The target was a heavy-metal-associated domain-containing protein from an uncultured Duncaniella species, a small fold of helices and strands; the sequence used may be a single domain of it.

Target sequence: MTFKVSGMACVHCRNRVADAVSKVCGVESADVDLGKATLTVSGDMDSDAVMEAVRVAGYEIEPVEPA

The binder was an antibody Fv, with heavy-chain residues prefixed H:, light-chain residues prefixed L:, and each chain numbered sequentially.

Starting design: VH: QVQLVQSGAEVKKPGSSVKVSCKASGGTLRNSLVSWVRQAPGQGLEWMGWIIIAFGSRNYAQKFQGRVIITADESSNTAYMELNSLKSEDTAVYYCAKKELGLGTGGHISFNIALDIWGQGTMVTVSS VL: DIVLTQTPLSLPVSLGDQASISCRSSQSLLITEGNNRLHWYLQKPGQSPKLLIYKASNRASGVPDRFSGSGSGTDFTLKISRVEAEDLGVYFCSQGNYNTPITFGAGTKLELK

The site on the target combined helix residues R14, N15, A18, D19, V21, S22 and K23, the loop V24 to V27, strand residues E28 to D31, S42 and G43, and the neighboring loop residue D44. It was partly greasy and partly acidic. At the outset, H:F55 in CDR-H2 packed on the target's N15 and D19. In CDR-H3, H:F111 covered target residues from V21 to A30, and H:H108 met D31. From the light chain, L:I31 lay on E28, L:Y98 on S22, and L:N99 on K23 and V24. Every binding effect below is a prediction drawn from modelled structures; none was measured.

Round 1 made a single replacement, L:Y98F in CDR-L3, where the tyrosine packed on the target's S22. Basically, L:Y98F was predicted to push binding upward, by a plain margin, and it became the template. The phenylalanine kept the contact with S22. The lost hydroxyl had no recorded partner on the target, so the ring alone probably served this spot.

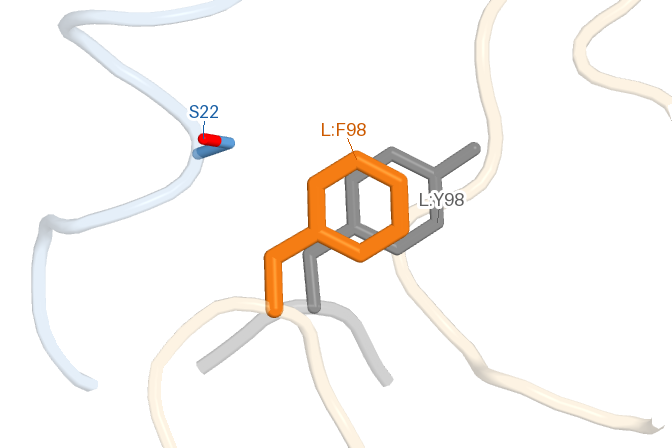
L:Y98F beside the target's S22, with the old side chain in gray, the new one in orange and the target in blue. These views use one predicted model apiece and draw its polar contacts as dashes; the text counts only contacts that most of the models share.

Round 2 paired L:I31H in CDR-L1 with L:N99Y in CDR-L3. The isoleucine packed on the target's E28; the asparagine packed on K23 and hydrogen-bonded to the backbone of V24. Computed for L:I31H with L:N99Y: essentially unaltered binding to the target, so the template stayed. The histidine added a hydrogen bond to E28, and the tyrosine spread across K23 to V27, bonding to the backbone of G26 instead of V24. Wider contact brought no predicted gain, and the contacts do not explain why.

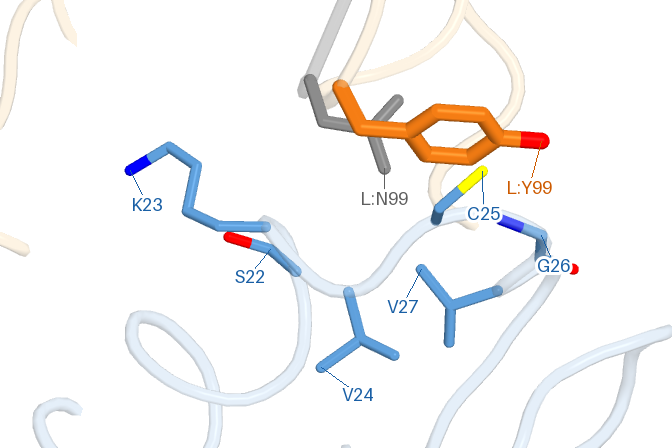
L:N99Y near target residues S22, K23, V24, C25, G26 and V27.

Round 3 paired H:F55H in CDR-H2 with L:N97D in CDR-L3. In the template, H:F55 packed on the target's N15, A18 and D19, while L:N97 only grazed S22, V27 and E28. All told, the H:F55H/L:N97D variant was predicted to bind the target far more weakly, and it was dropped. The model gave no reliable placement, so no new contacts can be read. Trading a large greasy ring for a smaller, more polar one may have cost contact on the helix, but the pair cannot be separated.

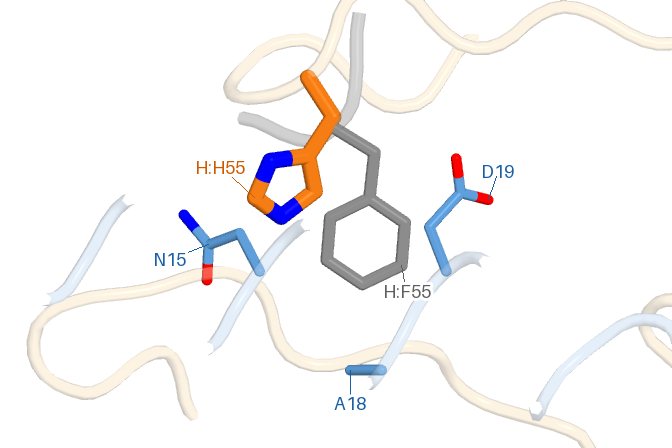
H:F55H laid onto the earlier pose, near the target's N15, A18 and D19.

Round 4 combined H:N112T in CDR-H3 with L:T32S in CDR-L1. H:N112 made only slight contact with the target's E28, and L:T32 packed on G43. Basically, H:N112T with L:T32S was predicted to push binding nowhere, and the template was retained. The threonine at H:112 still only brushed E28. The serine stayed against G43 and gained a hydrogen bond to E28. Serine keeps threonine's hydroxyl, which probably made this a mild swap.

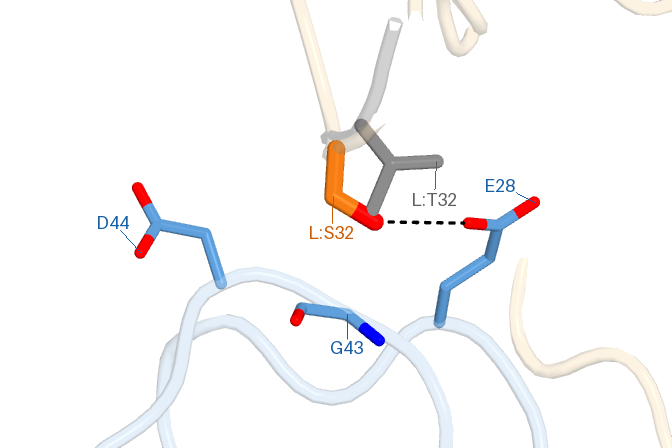
L:T32S near the target's E28, G43 and D44.

Round 5 changed two CDR-H3 residues, H:G107I and H:F111L. The glycine came near the target's R14, A30 and D31 without firm contact. The phenylalanine packed on V21, S22, V27, E28, S29 and A30, and its backbone paired with that of E28. Computed for H:G107I with H:F111L: far weaker binding to the target, and the template stood. No dependable pose emerged. Leucine is greasy but lacks an aromatic ring, which may have mattered; the bulk added at H:107 is an equally possible cause.

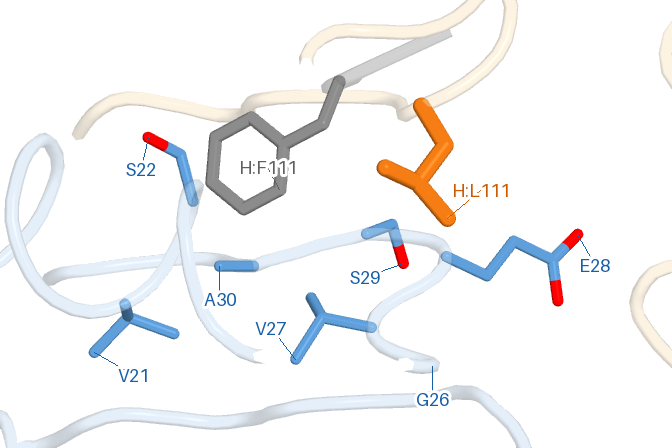
H:F111L near target residues V21, S22, G26, V27, E28, S29 and A30.

Round 6 brought L:I31L in CDR-L1 and L:N97Y in CDR-L3. The isoleucine packed on the target's E28, and the asparagine sat at the fringe of S22, V27 and E28. All told, the L:I31L/L:N97Y variant was predicted to bind the target far more weakly and was not carried forward. The pose could not be trusted. The much larger side chain at L:97 may have crowded the interface, though the share of each replacement is unknown.

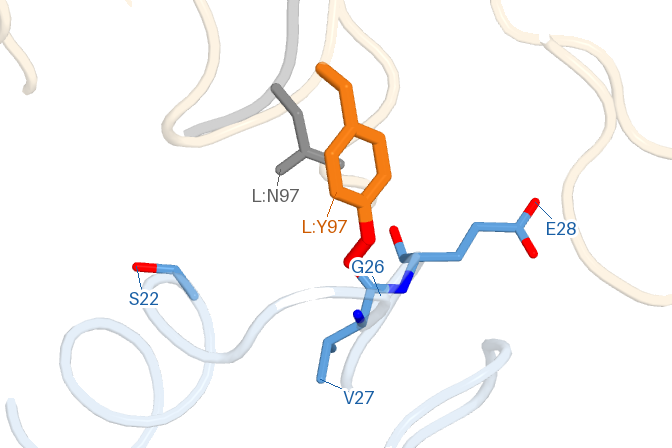
L:N97Y near the target's S22, G26, V27 and E28.

Round 7 joined H:H108R in CDR-H3 to L:I31T in CDR-L1. The histidine packed on the target's S29 and D31 and hydrogen-bonded to D31; the isoleucine packed on E28. Basically, H:H108R with L:I31T was predicted to push binding upward by a large margin, and the pair entered the template. The arginine still packed on S29 and D31, but its hydrogen bond now went to S29. The threonine remained on E28. Elsewhere, H:S57 bonded to D19, and L:T32 bonded to E28 through both backbone and side chain. Arginine's positive charge probably suits the acidic D31, but neither replacement was tested alone.

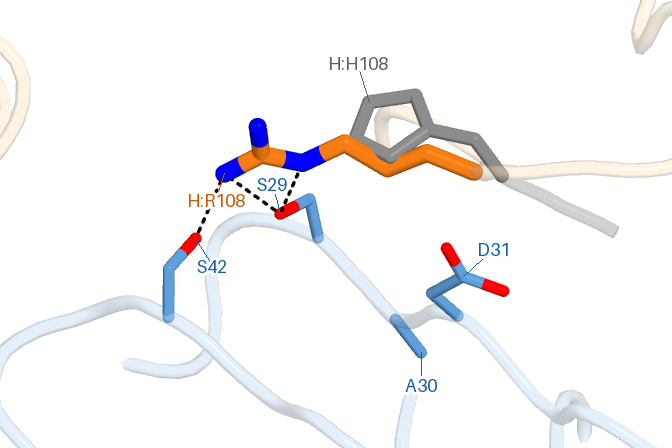
H:H108R near the target's S29, A30, D31 and S42.

Round 8 tried H:S57V in CDR-H2 with L:F98L in CDR-L3. The serine hydrogen-bonded to the target's D19, and the phenylalanine packed on S22. Computed for H:S57V with L:F98L: far weaker binding to the target, so the template was unchanged. No credible placement was found. Valine cannot make the serine's side-chain hydrogen bond, a plausible part of the loss, but the change at L:98 may have contributed as much.

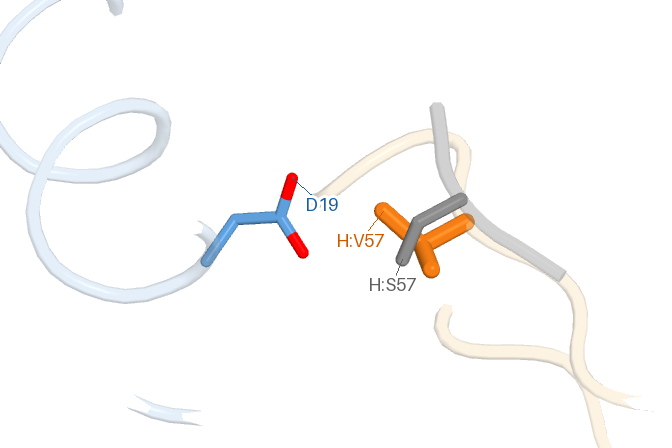
H:S57V near the target's D19.

Round 9 made one replacement, H:F111Y, at the CDR-H3 phenylalanine that packed on the target from V21 to A30 and paired with E28 through its backbone. All told, the H:F111Y variant was predicted to bind the target far more weakly, and the template held. The tyrosine kept all those contacts and added a hydrogen bond to the backbone of A18, while L:N99 lost its bond to the backbone of V27. The added polar hydroxyl probably fits poorly in this largely greasy contact.

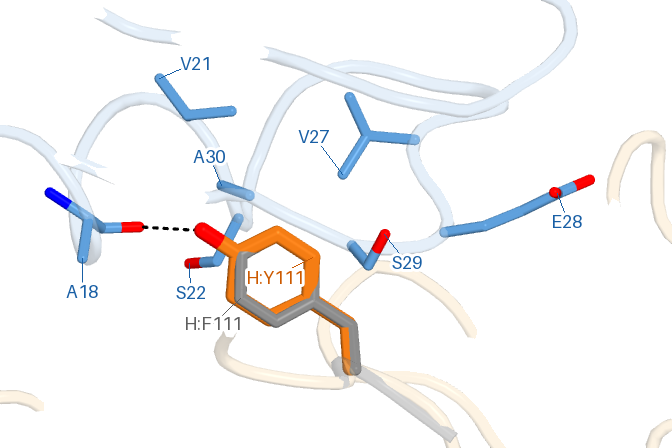
H:F111Y near target residues A18, V21, S22, V27, E28, S29 and A30.

Round 10 altered two neighbors in CDR-L3, L:N97D and L:F98G. The asparagine now hydrogen-bonded to the backbone of the target's V27, and the phenylalanine packed on S22. Basically, L:N97D with L:F98G was predicted to push binding sharply downward, and the pair was discarded. The model reached no firm pose. Glycine removes the whole ring, and aspartate brings negative charge close to E28; either could have hurt.

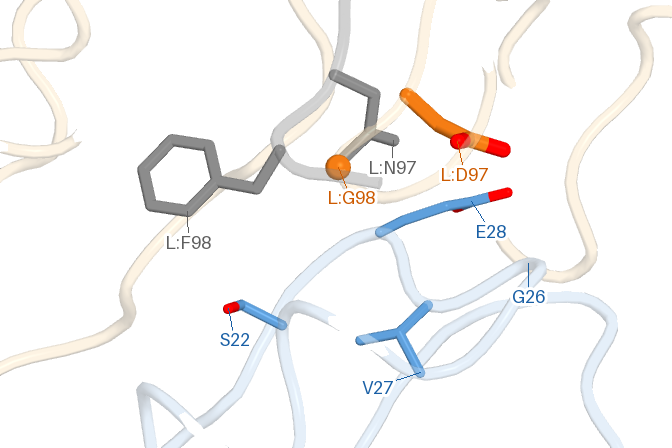
L:N97D and L:F98G near the target's S22, G26, V27 and E28.

Round 11 set H:G102N in CDR-H3 beside L:N97S in CDR-L3. The glycine had no lasting contact with the target, whereas L:N97 bonded to the backbone of V27. Computed for H:G102N with L:N97S: tighter binding to the target, a plain gain, and both replacements joined the template. The new asparagine also lacked a steady target contact, and the serine gave up the bond to V27. The contacts therefore do not account for the improvement, nor show which replacement mattered.

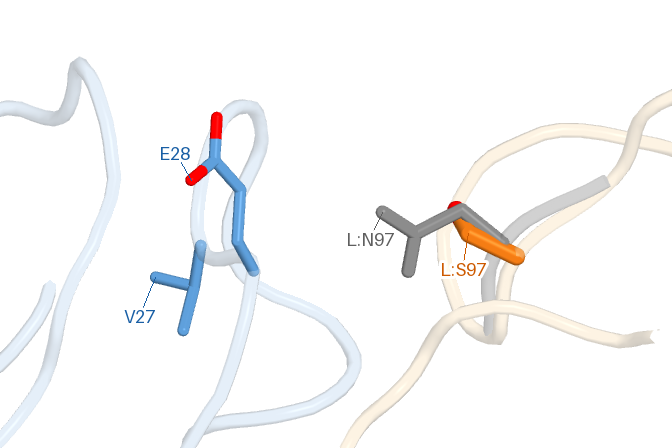
L:N97S near the target's V27 and E28.

Round 12 paired H:L103I in CDR-H3 with L:T32V in CDR-L1. The leucine's backbone hydrogen-bonded to the target's R14. The threonine bonded to E28 through backbone and side chain and packed on E28, G43 and D44. All told, the H:L103I/L:T32V variant was predicted to bind the target more weakly, and the template stayed. The R14 bond survived. The valine kept its backbone bond but lost the side-chain bond to E28, while L:E33 gained one to S42. Losing the threonine's hydroxyl is a likely contributor.

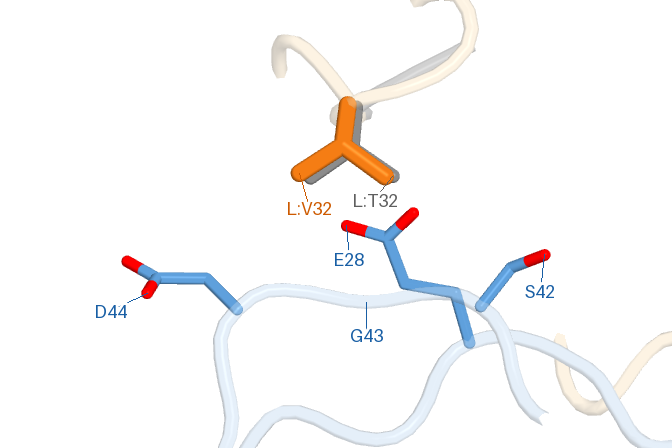
L:T32V near the target's E28, S42, G43 and D44.

Round 13 combined H:A54E in CDR-H2 with L:F98I in CDR-L3. The alanine hardly met the target's N15, and the phenylalanine packed on S22. Basically, H:A54E with L:F98I was predicted to push binding sharply downward, leaving the template as it was. The glutamate packed on N15 and hydrogen-bonded to it, and the isoleucine still touched S22. New bonds also formed from H:N102 to R14 and from L:E33 to S29 and S42. However, H:F111 lost V21, and L:N99 no longer packed on K23 or V24. The added polar contacts probably did not repay those losses.

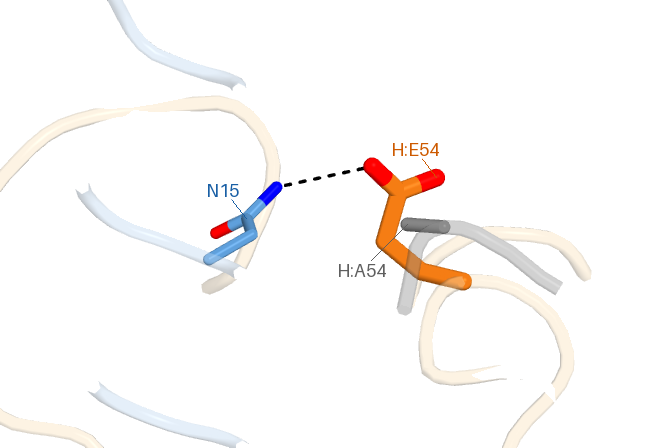
H:A54E near the target's N15.

Round 14 brought H:F55Q in CDR-H2 and L:T31H in CDR-L1. The phenylalanine packed on the target's N15, A18 and D19, and the threonine on E28. Computed for H:F55Q with L:T31H: far weaker binding to the target, and the template was kept. Again no trustworthy pose resulted. Glutamine is polar and has no ring, so it probably replaces the phenylalanine poorly, though the histidine may share the blame.

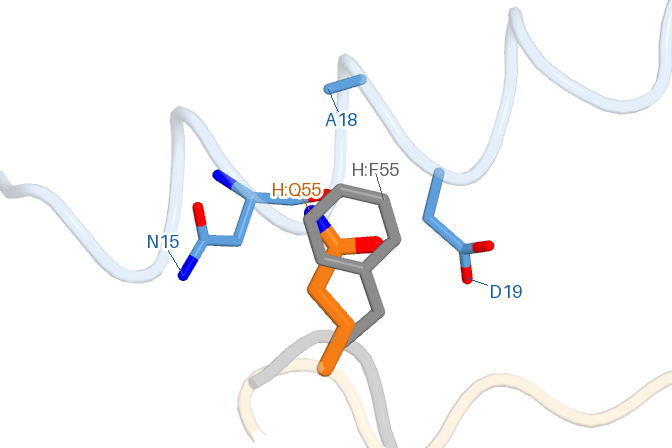
H:F55Q laid onto the earlier pose, near the target's N15, A18 and D19.

Round 15 made only H:L103D, in CDR-H3, where the leucine's backbone hydrogen-bonded to the target's R14. All told, the H:L103D variant was predicted to bind the target more weakly, and the template remained. The aspartate held no steady contact with the target. Losing the R14 bond is the likeliest reason; the aspartate's negative charge evidently did not secure the positive R14.

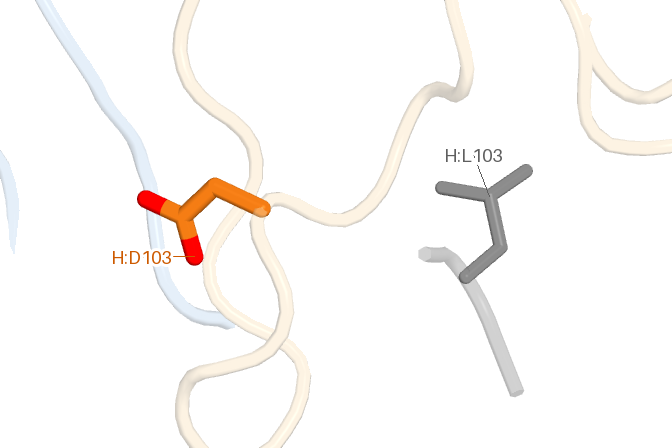
H:L103D with the old binder laid onto the new pose; no target residue lies close enough to be drawn.

Round 16 joined H:L103E in CDR-H3 to L:T32L in CDR-L1. The first position again supplied the backbone bond to the target's R14; the second bonded to E28 and packed on E28, G43 and D44. Basically, H:L103E with L:T32L was predicted to push binding far downward, and it was rejected. The glutamate had no steady contact. The leucine kept G43 and D44 but lost E28 altogether. L:E33 reached S42, while L:N99 lost its bonds to the backbones of S22 and V27 and its packing on V24. Leucine's lack of a hydroxyl probably contributed.

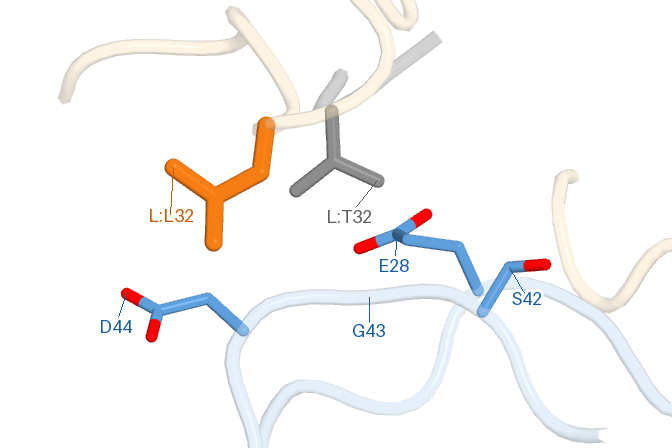
L:T32L near the target's E28, S42, G43 and D44.

The best design overall was the template set in round 11, carrying L:Y98F, H:H108R, L:I31T, H:G102N and L:N97S. It was predicted to bind far more strongly than the starting design.

Final design: VH: QVQLVQSGAEVKKPGSSVKVSCKASGGTLRNSLVSWVRQAPGQGLEWMGWIIIAFGSRNYAQKFQGRVIITADESSNTAYMELNSLKSEDTAVYYCAKKELNLGTGGRISFNIALDIWGQGTMVTVSS VL: DIVLTQTPLSLPVSLGDQASISCRSSQSLLTTEGNNRLHWYLQKPGQSPKLLIYKASNRASGVPDRFSGSGSGTDFTLKISRVEAEDLGVYFCSQGSFNTPITFGAGTKLELK

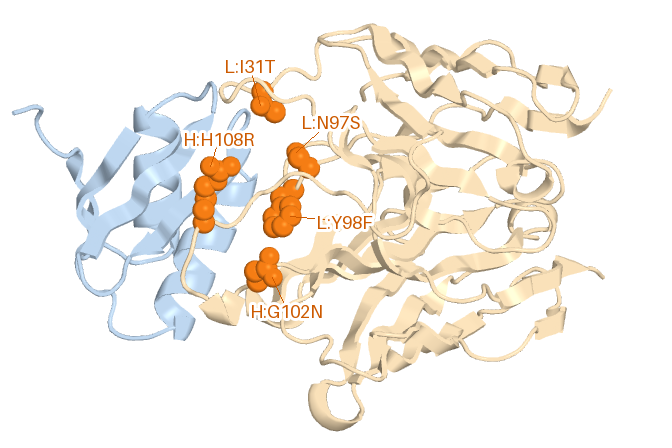
The whole final complex, with the target in pale blue, the binder in pale orange and the side chains that differ from the start as orange spheres.

For this target, the predictions favor an aromatic, greasy core flanked by polar and positive side chains. H:111 should stay phenylalanine against V21 to A30: tyrosine alone was strongly disfavored, and leucine failed in a pair. Phenylalanine is also the safest choice at H:55, over N15, A18 and D19, and at L:98, over S22. The alternatives there all fared far worse, but always alongside another replacement; only the tyrosine-to-phenylalanine gain at L:98 was isolated.

Around that core, a small hydroxyl side chain appears to suit L:32, facing E28: serine was tolerated, while valine and leucine accompanied losses. Serine at H:57, bonded to D19, is worth keeping on similar but thinner evidence. Arginine at H:108, near S29 and D31, and threonine at L:31, on E28, arrived together with the largest gain, so their credit is shared. At L:97, serine came with a gain, whereas aspartate and tyrosine came with large losses, all in pairs. Leucine at H:103 is best left alone, since aspartate by itself weakened predicted binding.

The predictions advise against acidic side chains at H:103 and, less certainly, at H:54 and L:97, and against polar substitutes for the core phenylalanines. They also caution against judging a replacement by its new contacts alone: several variants gained hydrogen bonds and were still predicted to bind worse.